Scientist: The target is the bacterial transcriptional regulator MraZ: MTYFLSGLSLDNGNKMVFNGSYMVFFGEYQVNLSGSGRFVLPKRIRELIKGNTFILTKGFDNSLAGYDREDWEKRAADLLNPSLLQPSDLKERRGIFSALSYLEIDEQGRFVIPKNLLGFADIKDEAVIIGVGDHFEIWDSEKWKEYNKKSKIK

The starting binder is: NLLYTPKTIDKQVAFFREVIKGATDPEFKKQMEELLADYLAARKKKDKEGIYKAQLKAFALMGKQYEAAQ

The two are predicted to dock like this:
Amino acid sequence: MTYFLSGLSLDNGNKMVFNGSYMVFFGEYQVNLSGSGRFVLPKRIRELIKGNTFILTKGFDNSLAGYDREDWEKRAADLLNPSLLQPSDLKERRGIFSALSYLEIDEQGRFVIPKNLLGFADIKDEAVIIGVGDHFEIWDSEKWKEYNKKSKIK
Amino acid sequence: NLLYTPKTIDKQVAFFREVIKGATDPEFKKQMEELLADYLAARKKKDKEGIYKAQLKAFALMGKQYEAAQ
């Protein structure tokens, strides 16, 4: 554990967690479209995904947001709680669940982004995957470079 | 969106405070403190997009700092 990550540790599966219980997606990774139309999920991101599937949906700034399937389903349980279901919640639920894709990770750690999500994020053949704590994001590489220029991070 | 609930935000703030507490690089510490201030200001205004942007910048900075230390 580095000094600036003093709450982080590895569990028995070599997963990065905060205080033993909070999964932390971390890092920035350049990924390129393979000749088979697949992107590689970076090892540190893959290690935080249980099983062979993960959730991908629309994010902010025309990026894509990725989640561990089990973690997403726990969070979504509050939306599906019968005591919380109101008529006004139906429109929001449709938006959330209609945008979700369950993506399979192959034995080489590769996945295919559906065309509707590629179009939304304008992802071509170069992308960046970034860990953002409780989830990760996928950006077109050029859009990420432009975003960083505007953000003025020293 | 749905990931920015009070509970999720509280956990994120606790994480950022621990990162700042453990930081030994003065420049990194200063930058993280500024980003946490931005995060908290956005939280006070209930500005979910502002919270998201501060979170994104903070994790990008931490990622670069971590790789530089390796």

Colleague: All structures and binding effects here are computed rather than measured, so they may be mistaken.

Scientist: What does Y66M do? The binder's Tyr66, in helix 3, rests against the target's Thr2, Phe4, Leu5 and Phe26.

Colleague: Predicted binding is essentially unchanged, and the starting design stays. The methionine cannot be placed reliably, but the aromatic ring seems dispensable.

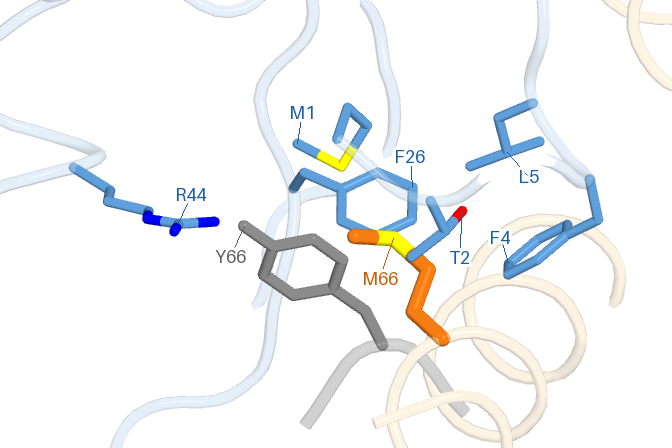
Y66M, with the old side chain gray, the new one orange, and target residues including Phe4, Leu5 and Phe26 blue. Throughout, dashed lines are the polar contacts of just the one model drawn; the text counts only contacts that most of the models share.

Scientist: And Y52N+Q55F+Y66F, all in helix 3? Tyr52 contacts the target's Phe60 and hydrogen-bonds to its Glu137, while Gln55 bonds to the backbone of target Val132.

Colleague: The predicted effect is negative. Lost hydrogen bonds could be responsible, but the geometry is uncertain and no single mutation can be blamed.

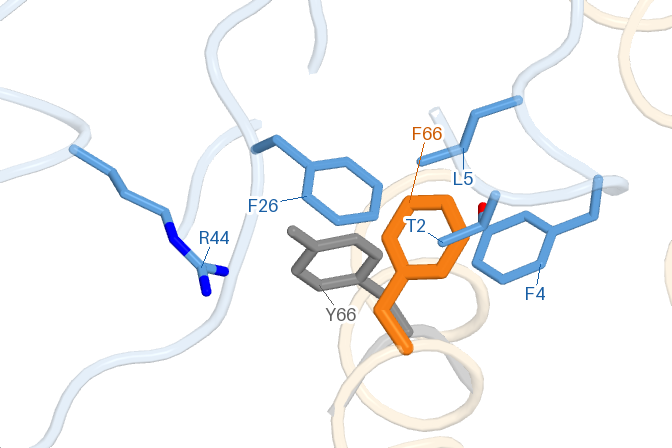
Y66F, overlaid on the earlier design's pose, near target Phe4, Leu5 and Phe26.

Scientist: Q65A shortens a helix 3 side chain that leans on target Phe4. What happens?

Colleague: It is predicted to be tolerated, with no clear gain, so it is not kept. There is no dependable structure, though the glutamine's contact appears to matter little.

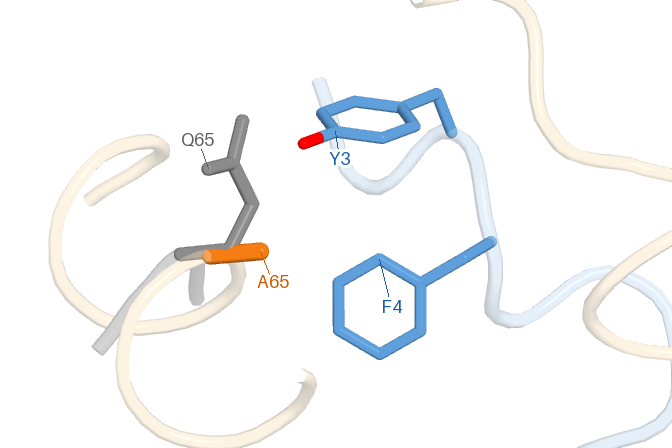
Q65A beside target Tyr3 and Phe4.

Scientist: How about F15M in helix 1, where the ring meets the target's Leu8, Phe18 and Val24?

Colleague: Predicted affinity is much higher, making this the best design so far. Methionine touches the same strand residues, and its flexible chain may fit this hydrophobic patch better than a rigid ring.

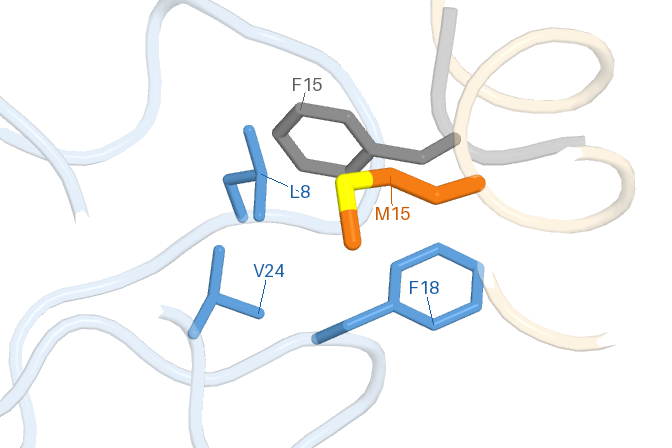
F15M among target Leu8, Phe18 and Val24.

Scientist: Keeping that, what about N1I? This terminal loop residue only grazes the target's Thr57, Lys58, Gly95 and Ile96.

Colleague: Predicted binding is reduced. Isoleucine settles against target Gly59 and Phe60, while the binder's Leu2 leaves Phe60 for target Ile96, which binder Leu3 loses. The added hydrophobic group may displace its neighbors.

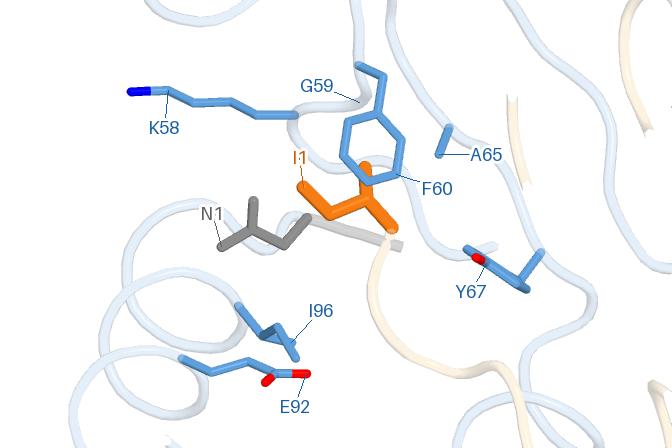
N1I with target Gly59, Phe60 and Ile96.

Scientist: In helix 3, Phe59 lies against the target's Val24, Phe26, Val132 and Gly133. How does F59I fare?

Colleague: It is predicted to be severely damaging. The new contacts are unclear, but a shorter, branched side chain probably cannot span the surface the ring covers.

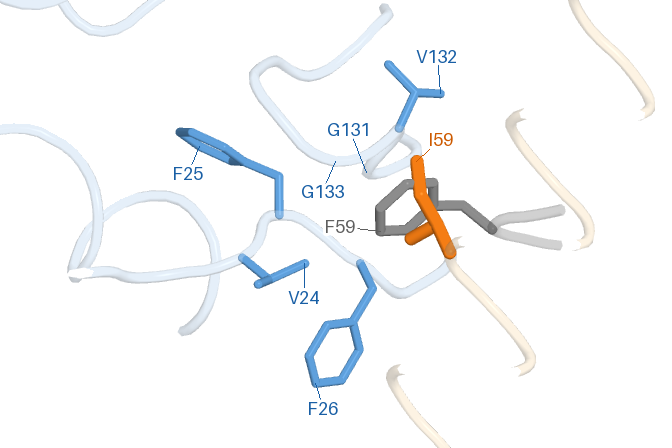
F59I amid target Val24, Phe26, Val132 and Gly133.

Scientist: And V19S? That helix 1 valine makes only light contact with target Leu5, Ser6 and Leu8.

Colleague: Predicted affinity is far lower. No reliable pose emerges, and such faint contacts don't explain the loss. Serine may weaken the helix or the binder's own hydrophobic packing.

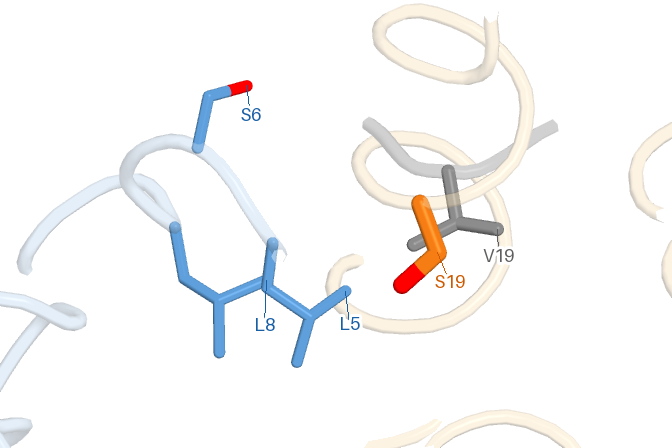
V19S near target Leu5, Ser6 and Leu8.

Scientist: K53H changes a helix 3 lysine that just brushes target Tyr147. What follows?

Colleague: Predicted binding is improved, and His53 joins Met15 in the best design so far. The histidine hydrogen-bonds to Asp61 in a target loop, suggesting that a compact polar ring is better placed here than a long, mobile lysine.

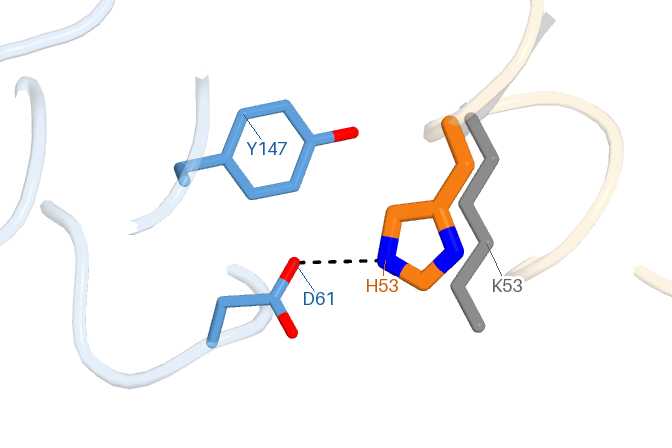
K53H with target Asp61 and Tyr147.

Scientist: What about Q55W? The binder's Gln55 now hydrogen-bonds to both the target's Val132 backbone and its Asp134.

Colleague: This variant has lower predicted affinity. Tryptophan keeps the backbone bond and presses against Val132, but the bond to Asp134 goes, as does one from binder Gln12 to that aspartate. Extra packing apparently cannot replace this polar network.

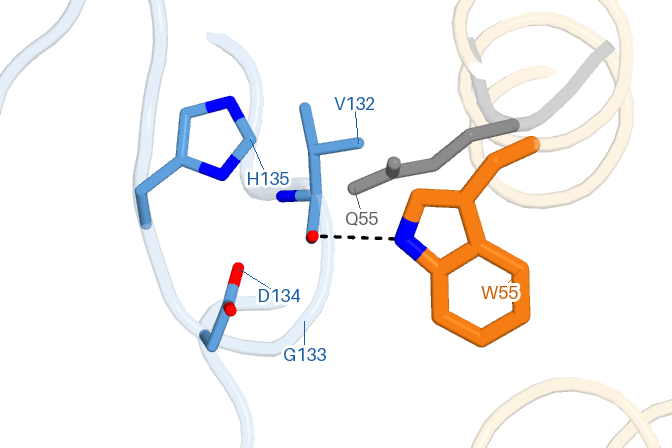
Q55W beside target Val132, Gly133, Asp134 and His135.

Scientist: Take Y52I+F59L+L61V in helix 3. Tyr52 touches target Phe60 and bonds to Ser63 and Glu137, Phe59 covers the patch around target Phe26, and Leu61 hardly reaches target Ile153.

Colleague: The predicted effect is strongly negative, with no trustworthy arrangement to inspect. Losing both rings and the tyrosine's hydroxyl is a plausible cause, though the mutations cannot be separated.

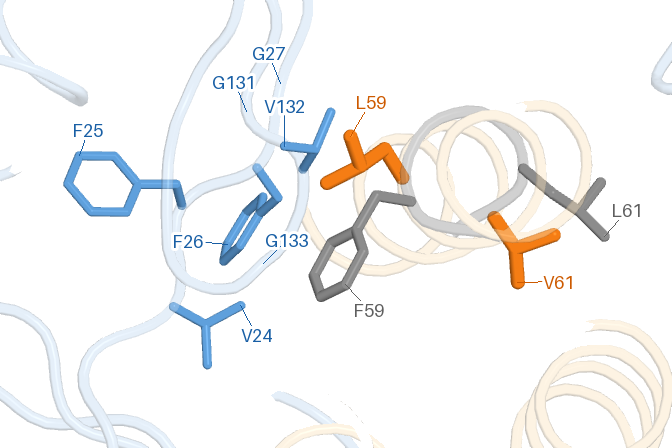
F59L and L61V, with target Val24, Phe26 and Val132.

Scientist: What does A60Y do, given that this helix 3 alanine sits against target Trp144 and Ile153?

Colleague: Predicted binding is sharply reduced. Tyrosine retains both contacts and hydrogen-bonds to target Glu28, yet the binder's Thr8, Lys11 and Met15 lose the target's Asp134, Phe18 and Leu8, respectively. Its bulk may lever other parts of the interface apart.

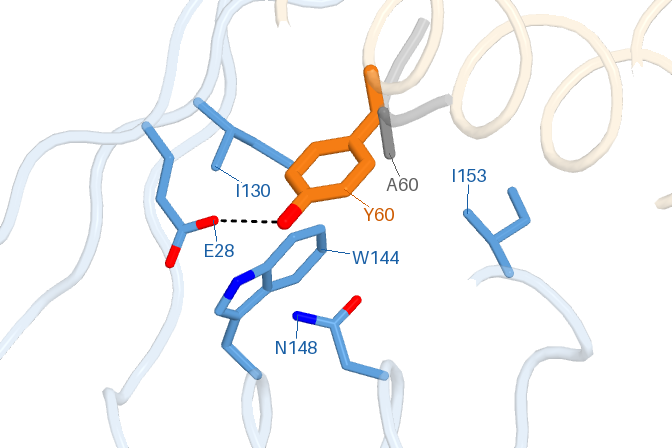
A60Y near target Glu28, Trp144 and Ile153.

Scientist: And A14I+V19Q+Y66Q? In helix 1, Ala14 skims target Phe18, and Val19 skims target Leu5, Ser6 and Leu8. Tyr66 now contacts target Leu5, Met16 and Phe26.

Colleague: Together they are predicted to be very damaging. Their placement is unresolved, but polar glutamines may suit these greasy surroundings poorly. That agrees with V19S without singling out position 19.

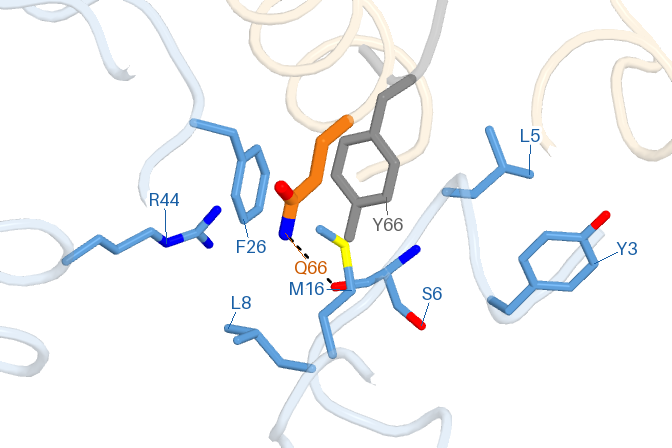
Y66Q with target Leu5, Met16 and Phe26.

Scientist: Glu18 in helix 1 hydrogen-bonds to the target's Ser6 and touches its Phe18. What comes of E18Y?

Colleague: Predicted affinity is much lower. Tyrosine lies along target Ser6, Gly7 and Phe18 without the hydrogen bond, and binder Lys11 loses its contact with Phe18. The ring may crowd a site better served by glutamate.

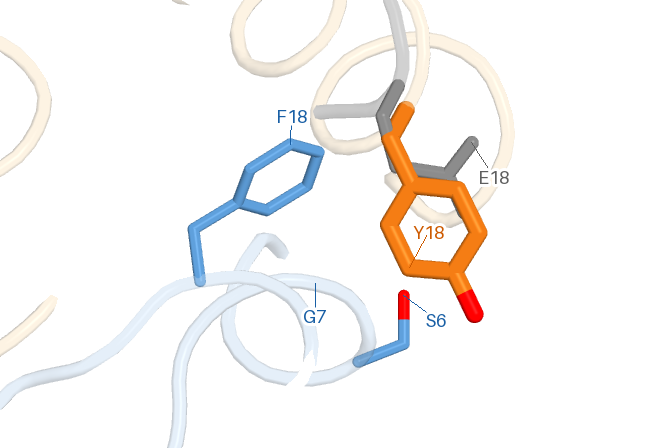
E18Y beside target Ser6, Gly7 and Phe18.

Scientist: How about Q55F, at the glutamine that bonds to target Val132 and Asp134?

Colleague: It has a large negative predicted effect. The model gives no firm pose, but phenylalanine's side chain can form neither hydrogen bond, which may be why it fares worse than tryptophan on the same design.

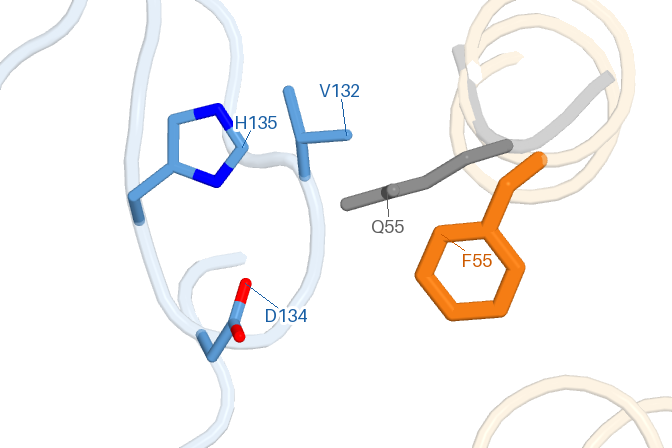
Q55F near target Val132, Asp134 and His135.

Scientist: And Y52H? The tyrosine rests on target Phe60 and Glu137, bonding to the latter and to target Ser63.

Colleague: This is predicted to be advantageous and becomes the best design so far. Histidine keeps the Phe60 contact and Glu137 bond, though not the Ser63 bond. The binder's Gln55 and Leu56 gain contact with target Val132, so the smaller ring may let helix 3 sit more snugly.

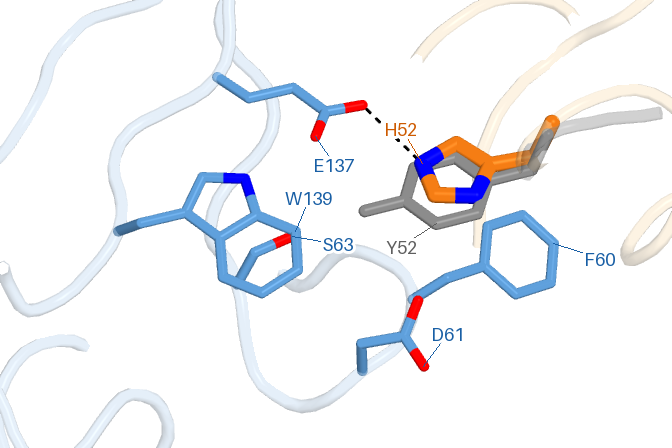
Y52H with target Phe60, Ser63 and Glu137.

Scientist: Consider L2T+H53N+L56Y. The binder's loop residue Leu2 touches target Phe60, Tyr67 and His135. In helix 3, His53 bonds to target Asp61, and Leu56 nestles among target Ile130, Val132, Trp139, Trp144 and Tyr147.

Colleague: Predicted binding is greatly reduced, and the binder shifts. Its Thr2 backbone, Asn53 and Tyr56 hydrogen-bond to target Glu92, Tyr147 and Glu28, respectively. These probably fail to repay the lost Asp61 bond and hydrophobic contacts, although each mutation's share is unknown.

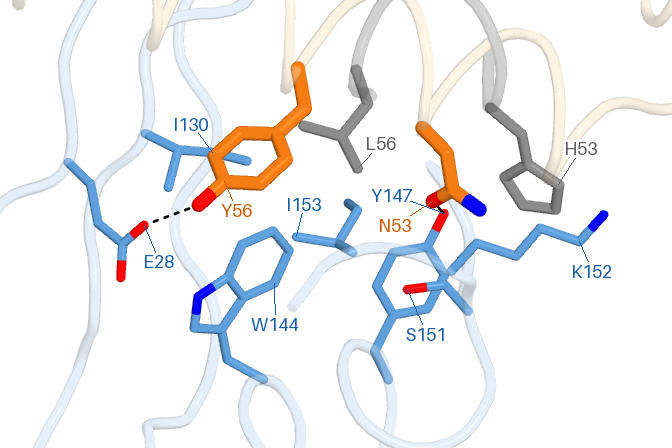
L56Y and H53N among target Glu28, Ile130, Trp144, Tyr147 and Ile153.

Scientist: What if M15F restores the ring where methionine meets target Leu8, Phe18 and Val24?

Colleague: The predicted effect is negative. Phenylalanine reaches Leu8 and Val24 but misses Phe18, and binder Glu18 loses its bond to target Ser6. Again, flexibility seems useful here.

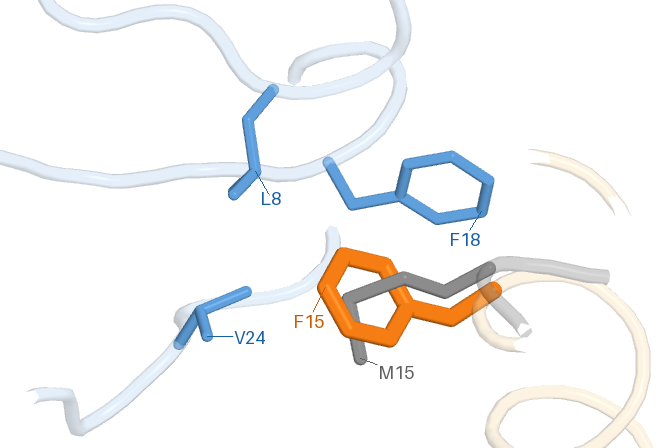
M15F against target Leu8, Phe18 and Val24.

Scientist: With His52 in the binder, how does Q55W fare? The glutamine now rests against target Val132 while bonding to its backbone and to target Asp134.

Colleague: Here predicted affinity is far lower. Tryptophan retains only the backbone bond, and binder Met15 and Ala60 lose target Val24 and Trp144, respectively. There may be less room for bulk in this design.

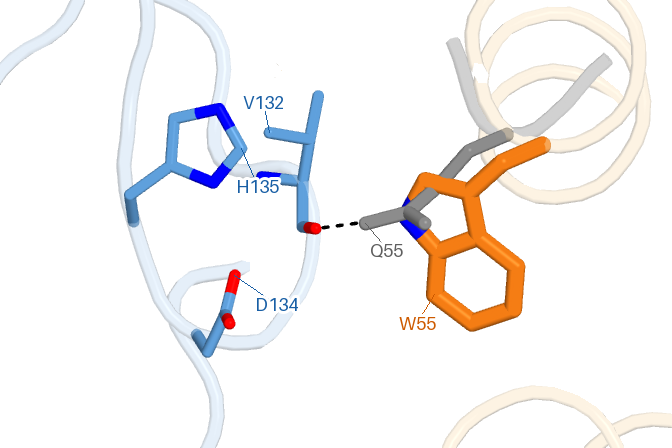
Q55W with target Val132, Asp134 and His135.

Scientist: And E49K+K57D+A60V in helix 3? Glu49 touches target Phe60, close to the similarly charged Asp61. Lys57 contacts target Tyr147, Ser151 and Ile153, and Ala60 meets target Trp144 and Ile153.

Colleague: The predicted effect is positive, and all three are kept. Lys49 forms a salt bridge with Asp61, Asp57 hydrogen-bonds to Tyr147, and Val60 rests on Trp144. Binder Asp38 also pairs with target Lys152. Turning repulsion into attraction plausibly helps, but no variant isolates it.

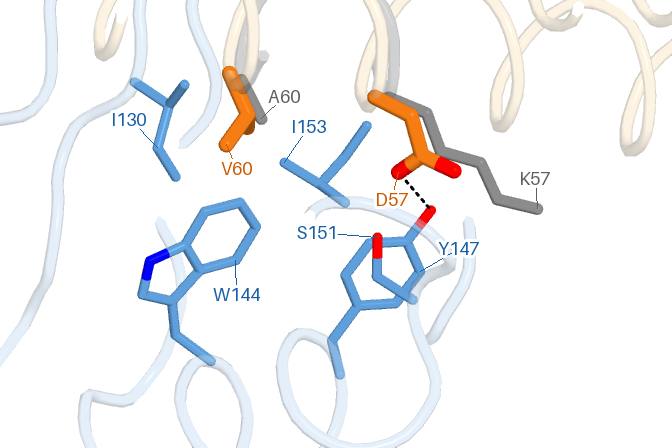
K57D and A60V near target Trp144, Tyr147 and Ile153.

Scientist: Which design is best overall?

Colleague: The one carrying F15M+E49K+Y52H+K53H+K57D+A60V, with a confidently modelled interface and much higher predicted affinity than the start: NLLYTPKTIDKQVAMFREVIKGATDPEFKKQMEELLADYLAARKKKDKKGIHHAQLDAFVLMGKQYEAAQ

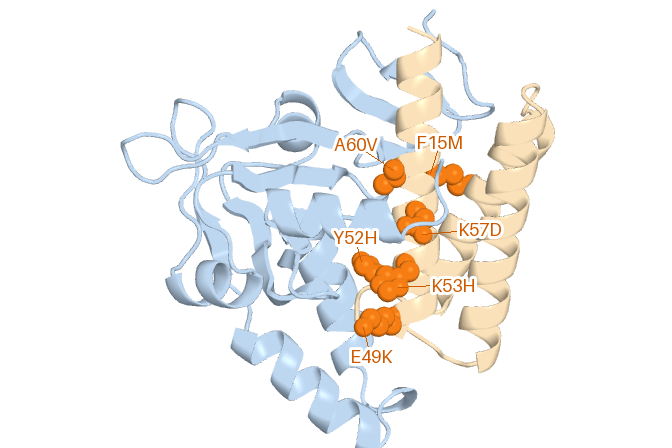
The final complex, with the target pale blue, the binder pale orange, and side chains that differ from the start as orange spheres.

Scientist: So what does MraZ want from a binder?

Colleague: The predictions favor well-fitted hydrophobic side chains: flexible Met15 on the target's Leu8 and Phe18, and aromatic Phe59 against its Phe26 and Val132. Binder Leu56 fills the pocket by target Trp139 and Trp144, though it is never changed alone.

They also favor precise polar partners: His52 for target Glu137, His53 for target Asp61, Gln55 for the target's Val132 backbone and Asp134, and Glu18 near target Ser6. The binder's Lys49, Asp57 and Val60 are favored as a set, while positions 65 and 66 allow some variation.

They disfavor large aromatics at binder positions 18, 55 and 60, isoleucine at 1 or 59, and a polar replacement for Val19. A new local contact is often predicted to be a poor trade when established contacts elsewhere are lost.